Nanobody design against a Catellatospora CBM2 domain-containing protein

The target was a CBM2 domain-containing protein from Catellatospora, possibly a single domain of it: MISVRVRNTGTAPLAWTVRIQLPQGATVDGDWEADRSGQDGVWTFTPERGDLAPGASLTFGFIGRRGQGDFPVTCTVNGVACQAD

The starting nanobody, numbered sequentially like the target, was: QVQLVESGGGSVQAGGSLRLSCAASGYISSIEIMGWFRQAPGKEREGVAALATSTGRGYYADSVKGRFTVSLDNAKNTVYLQMNSLKPEDTALYYCAAQRLSDSDTNTISFVDYWGQGTQVTVSA

Backbone model:
């Protein structure tokens, strides 16, 4: 179970794209509050509804299997690394 | 810290129903998402359902959509998993999970912070 919070601290609407890279063997079996595309551990999430308003936040997430061994996850919002919570 | 205690597991015939409970205690005001996972013998642990605590909205793995329902009782700080139309392939150890989300000015990725010890569900043909 992974969630991502996208935050618009600017003054204009934000067109956001989140890219998630999961290790081999991990799956995404369900998601919420975003449109999902991609395959084979490389997933792109985009807004279900237009740009994110100034000062707003949106949380989306997904569930699935993690695979065996280590679980390194790469997360970027518009190419900038996510902070781990 | 947060503690999660599952209950309600048991044995049932295929087509039957069970309701699992997950009671949360401790510093629970920071929990934003609660979820259910399962692990069958010889298989990987997999996500089953998740619930946003702010809205009570539930989300599901495709394999359980239409059969399982997740819900929250805020007064008891308890999340339920109603499992209907059970199949033998639903046999597993079921875990409750909780995820904190801090209030940050940055974009964040969050993982499961707390796990329960699990409750066994066995579905016979």
């Amino acid at each position: 179970m992974i969630s991502v919070r996208v935050r618009n601290t600017g003054t204009a609407p934000l067109a956001w794209t989140v890219r998630i890279q999961l290790p081999q063997g991990a799956t995404v079996d369900g998601d919420w509050e975003a449109d999902r595309s991609g395959q084979d551990g490389v997933w792109t999430f985009t807004p279900e509804r237009g740009d994110l308003a100034p000062g707003a936040s949106l949380t989306f997430g997904f569930i699935g299997r993690r695979g065996q061994g280590d679980f390194p996850v790469t997360c970027t919002v518009n190419g900038v690394a996510c902070q781990a919570d | 810290q947060v503690q999660l205690v599952e209950s309600g597991g048991g044995s049932v015939q295929a087509g039957g129903s069970l309701r699992l409970s997950c009671a949360a205690s401790g510093y629970i005001s920071s929990i934003e998402i609660m979820g259910w996972f399962r692990q069958a013998p010889g298989k990987e642990r997999e996500g089953v359902a998740a619930l946003a605590t702010s809205t009570g909205r539930g989300y599901y793995a495709d394999s359980v959509k239409g059969r399982f329902t997740v819900s929250l009782d805020n007064a008891k700080n308890t999340v339920y998993l109603q499992m209907n139309s059970l199949k033998p392939e639903d046999t597993a150890l079921y875990y409750c999970a909780a995820q904190r989300l801090s209030d940050s000015d940055t974009n964040t990725i969050s993982f499961v912070d707390y796990w329960g010890q699990g409750t066994q569900v066995t579905v016979s043909a």

All structures and binding effects here were computed, and none was checked by experiment.

The first variant combined L101R, D105Q and N107Y in CDR3. L101 and D105 only grazed the target, while N107 lay against target V77 and hydrogen-bonded to the backbone of target R7 and Q83. Predicted binding was about unchanged, so the starting design remained the reference. Y107 added target V6 and V80 but lost the R7 bond, Q105 met target Q83, and R101 found no stable partner. Gains and losses may have cancelled.

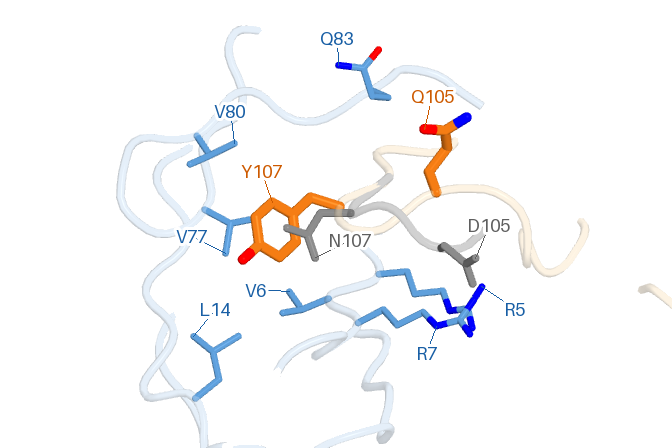
N107Y and D105Q near target V6, V77, V80 and Q83, with old side chains gray, new ones orange and target residues blue. These views use one predicted model apiece and draw its polar contacts as dashes; the description keeps to bonds found in a majority of the models.

R57S changed a CDR2 arginine that formed a salt bridge with target E33. The variant was predicted to bind better and became the reference. S57 made no lasting contact, so the contacts did not explain the gain, though the bridge was evidently dispensable.

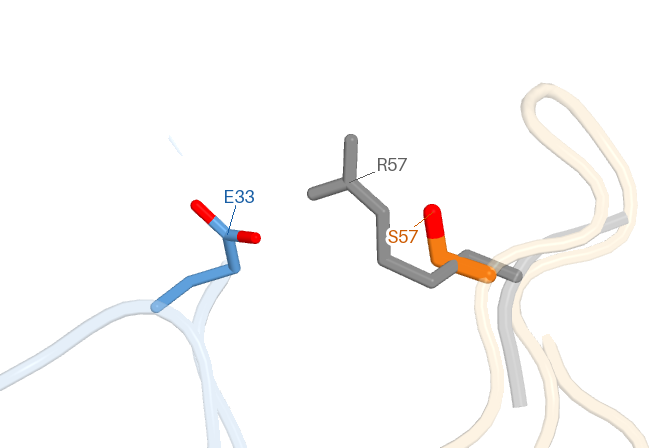
R57S beside target E33.

Next came I33T, S102T and T106S. I33 in CDR1 rested on target M1, S102 skimmed target R5 and D85, and T106 hydrogen-bonded to target Q83. The variant scored below the reference. T33 and S106 kept their partners, and T102 gained hydrogen bonds to target R5 and D85. A more polar neighbor may have suited the greasy M1 poorly, but no edit was isolated.

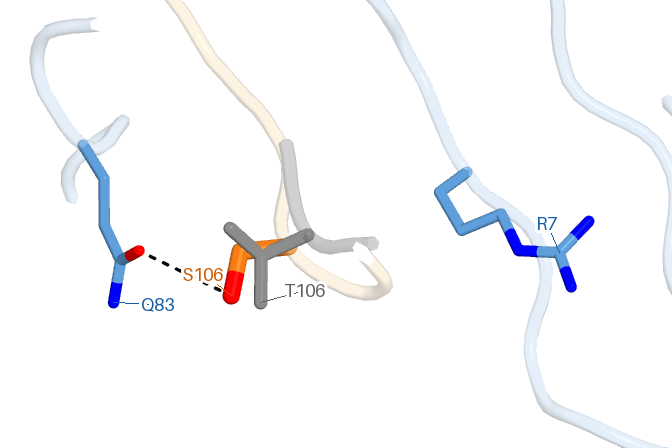
T106S with target R7 and Q83.

A52I, T106E and T108I were tried together. A52 in CDR2 had no regular partner, T106 bonded to target Q83, and T108 paired backbones with target R5. Predicted binding was stronger, and all three edits entered the reference. I52 reached target W32, E106 lay against Q83, and I108 added contact with target D85, while binder D105 gained a salt bridge to target R7. Extra nonpolar burial was one plausible cause.

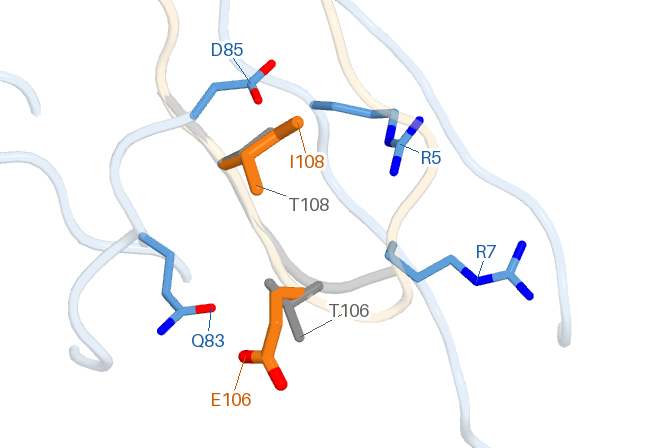
T108I and T106E with target R5, R7, Q83 and D85.

A97L, L101W and I109F enlarged three CDR3 residues. A97 brushed target M1, L101 touched target R5 and T59, and I109 nestled among target I2, V4, C75 and C82. The set was expected to reduce affinity sharply. No reliable complex emerged; crowding was a possible cause, but could not be assigned to one edit.

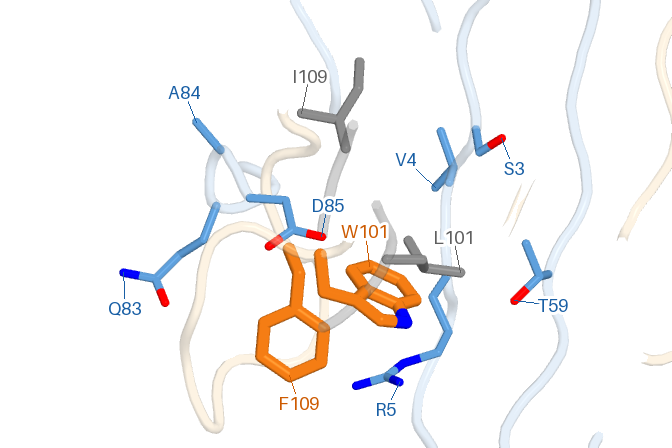
I109F and L101W, laid onto the earlier design's pose, near target V4, R5, T59 and D85.

Another variant carried Y59W, S102D and E106H. Y59 in CDR2 leaned on target W32 and hydrogen-bonded to target E33, S102 bonded to target R5 and D85, and E106 touched target Q83. It scored far below the reference. W59 contacted target G30, W32 and I63 but lost the E33 bond, H106 stayed on Q83, and D102 put a negative charge beside D85. Repulsion may have contributed, as may the loss of contacts made by binder framework residues E44 and E46.

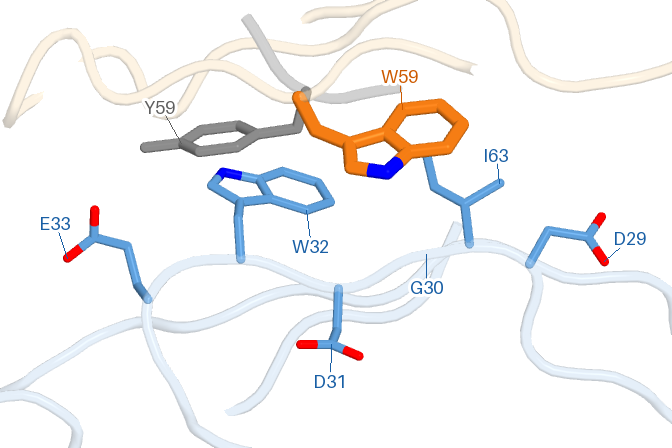
Y59W among target G30, W32, E33 and I63.

S110I altered a CDR3 serine that paired backbones with target S3 and sat against target D85. Predicted binding was much weaker. I110 kept the pairing, but its side chain lay on S3 and no longer met D85. A small polar residue probably suited the space next to that carboxylate better.

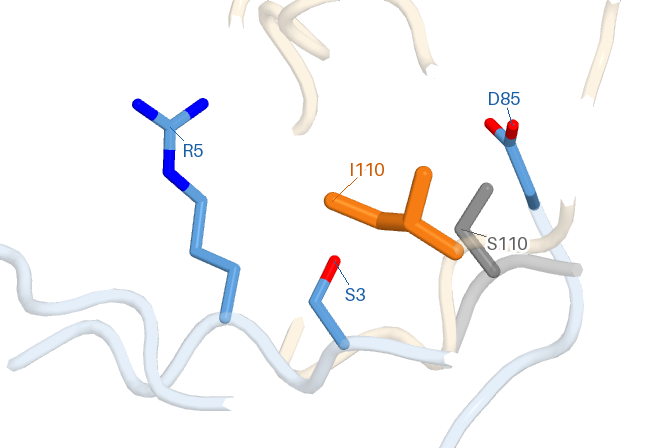
S110I with target S3, R5 and D85.

N107F and I109H replaced the asparagine next to target V77 and the isoleucine among target I2, V4, C75 and C82. The pair was expected to hurt badly, and the binder could not be placed with confidence. Since an aromatic residue at 107 had been tolerated earlier, the polar histidine in a hydrophobic pocket was the likelier cause.

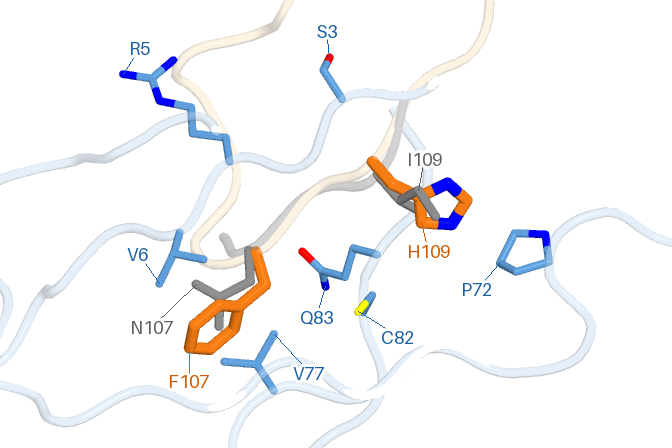
I109H and N107F near target V6, V77, C82 and Q83.

A50G was paired with S110I. A50 in CDR2 touched target W32, and S110 met target S3 and D85. The variant was predicted to bind far worse, and its modeled pose was uncertain. S110I had been costly alone, so little could be concluded about the glycine.

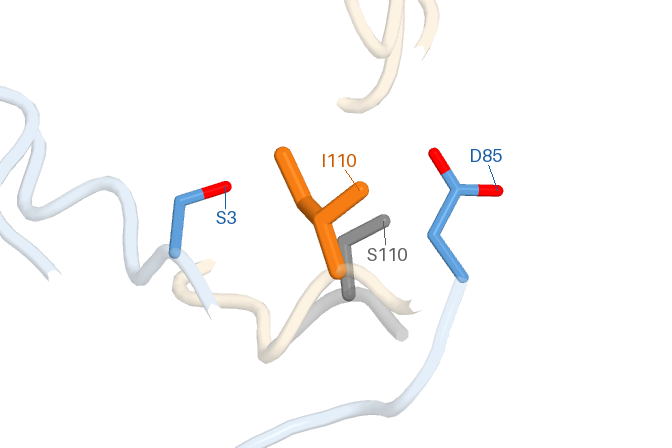
S110I with target S3 and D85.

I33V and I52D changed the isoleucines resting on target M1 and W32, respectively. Predicted binding was far weaker. V33 still reached M1, but D52 lost W32, and binder Y59 lost its bond to target E33. An aspartate was probably a poor match for an indole ring with an acidic neighbor, although the shorter valine may also have mattered.

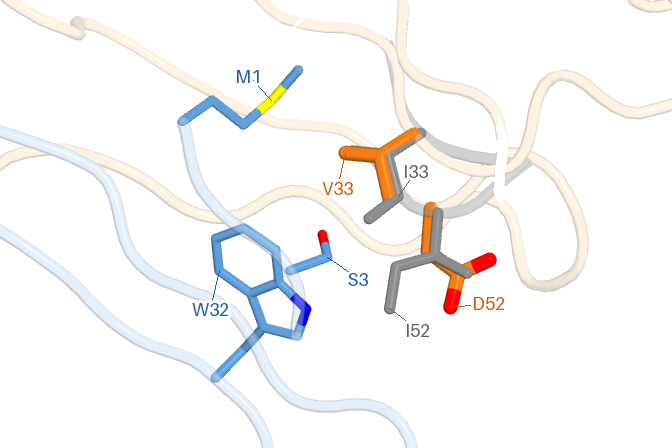
I33V and I52D near target M1, S3 and W32.

N107T and I108T edited residues that bonded to the backbone of target R5, R7 and Q83 and touched target V77 and D85. The variant scored level with the reference, which was retained. T107 added target V6, T108 traded D85 for Q83, and the bridge from binder D105 to target R7 disappeared. The backbone bonds survived, which may explain the tolerance.

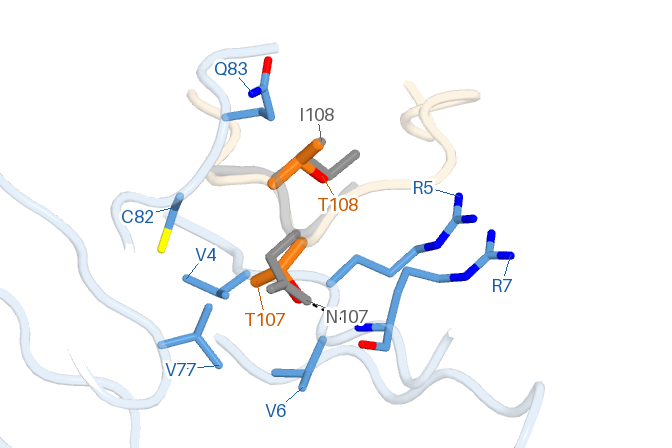
N107T and I108T with target R5, V6, R7, V77 and Q83.

I109T, tried alone, changed the residue seated among target I2, V4, C75 and C82. It was expected to reduce affinity greatly. T109 kept the backbone bonds to target Q83 and D85 and added a bond to Q83, but lost I2 and V4. An extra hydrogen bond apparently could not replace hydrophobic filling.

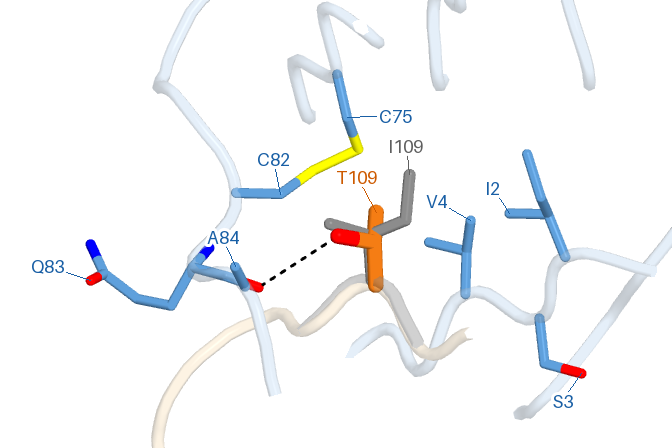
I109T among target I2, V4, C75, C82 and Q83.

E32K in CDR1 and T53V in CDR2 changed residues with no consistent target contact. The pair was expected to enhance affinity and was carried into the reference. Neither new residue settled against the target, so any effect was presumably indirect, perhaps through charge or loop shape.

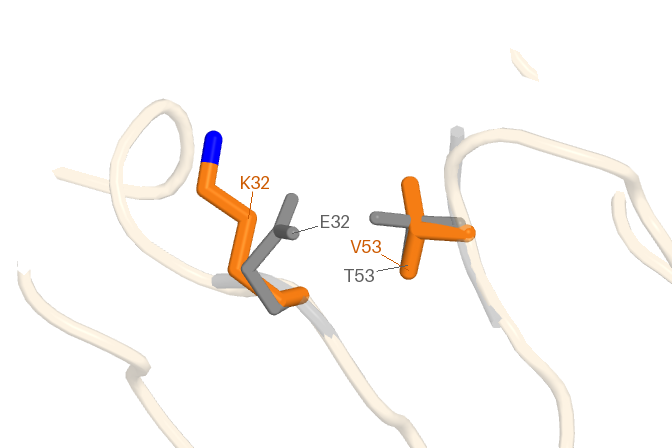
E32K and T53V, with no target residue close enough to be drawn.

Y59T removed the ring that lay on target W32 and the hydroxyl that bonded to target E33. The variant was predicted to bind worse. T59 still touched W32 and bonded to the backbone of target D31, but missed E33. Tyrosine probably fitted better by offering both a broad face and a far-reaching hydroxyl.

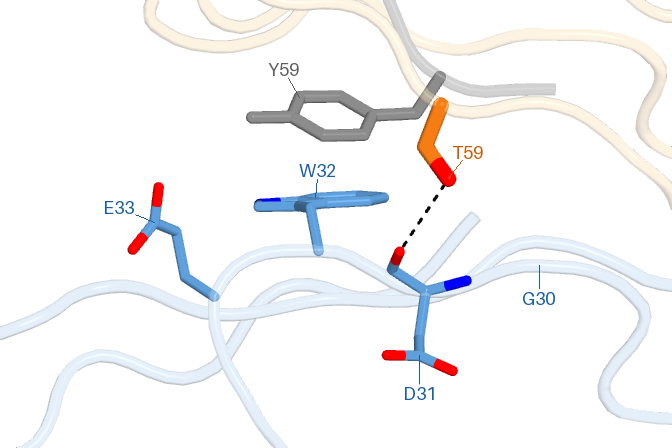
Y59T with target D31, W32 and E33.

A50G, D105T and I109L came together. A50 touched target W32, D105 bridged to target R7, and I109 filled its pocket. The variant scored far below the reference. G50 lost W32, T105 lost the bridge, and L109 touched target V73 and C75 but not I2, V4 or C82. Pocket shape may have mattered as well as hydrophobicity, though any of these losses could have contributed.

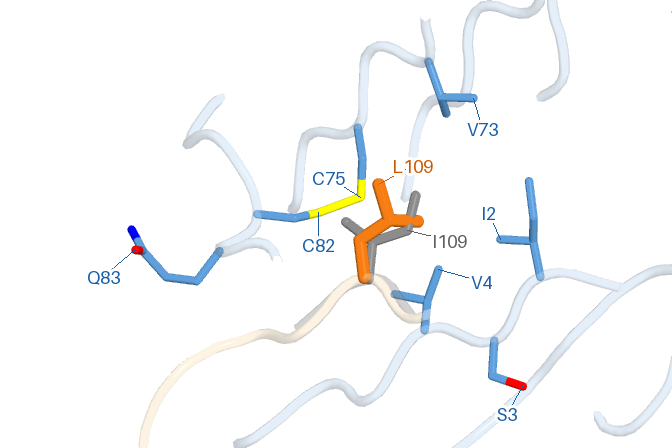
I109L among target I2, V4, V73, C75 and C82.

A50L enlarged the alanine against target W32. Predicted binding was much weaker, even though L50 touched target M1, W32 and I63. The added contacts may have reflected crowding in a space sized for a methyl group.

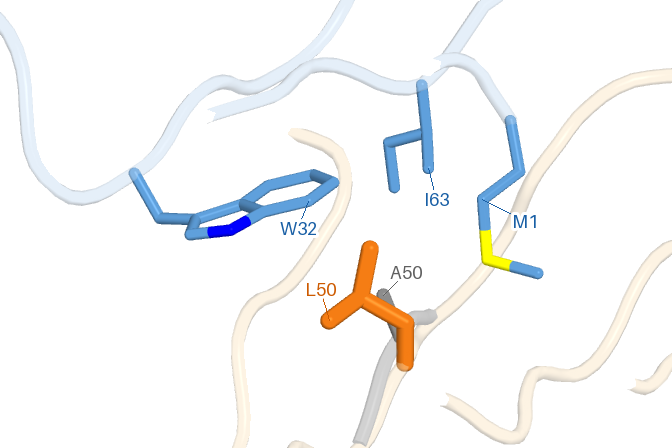
A50L with target M1, W32 and I63.

S104G changed a CDR3 serine whose backbone bonded to target R5. Predicted binding hardly moved, and the reference stood. G104 kept that bond, suggesting that the side chain mattered little. Around R5, contacts from binder L101 and D103 gave way to ones from binder E106 and I108.

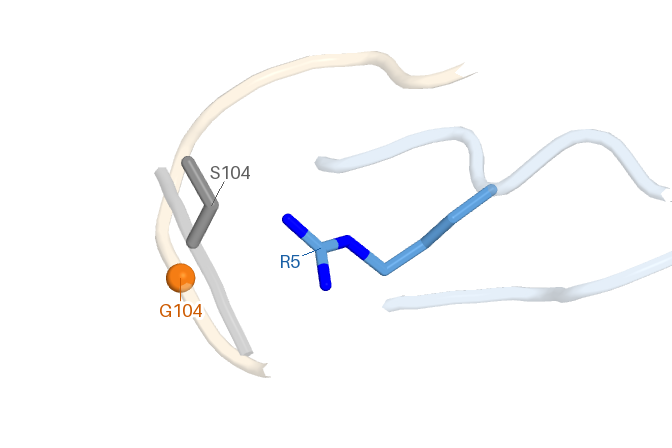
S104G beside target R5.

The best design carried E32K, A52I, T53V, R57S, T106E and T108I. It had a confidently modeled interface and scored far above the start. Its sequence was: QVQLVESGGGSVQAGGSLRLSCAASGYISSIKIMGWFRQAPGKEREGVAALIVSTGSGYYADSVKGRFTVSLDNAKNTVYLQMNSLKPEDTALYYCAAQRLSDSDENIISFVDYWGQGTQVTVSA

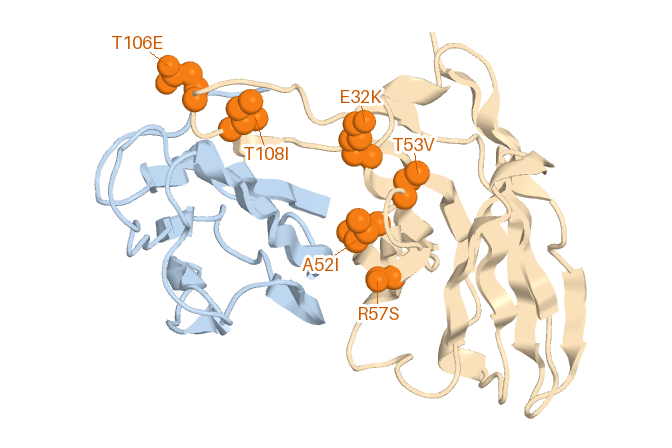
The whole final complex, target pale blue and binder pale orange, with side chains that differ from the start as orange spheres.

Overall, the predictions favored a CDR3 that paired its backbone with target S3, R5, Q83 and D85, with isoleucine at binder 109 filling the pocket of target I2, V4, C75 and C82. Beside target D85 they favored small, uncharged polar residues at binder 110 and, less certainly, 102. Around target W32 they favored alanine at binder 50, tyrosine at 59 and, on evidence from combined edits, isoleucine at 52, with isoleucine at 33 against target M1. Binder positions 104, 107 and 108 tolerated some change, and 57 did better as serine than arginine. The changes to avoid were bulk at 50 or 110, a polar or reshaped side chain at 109, and probably acidic residues at 52 or 102.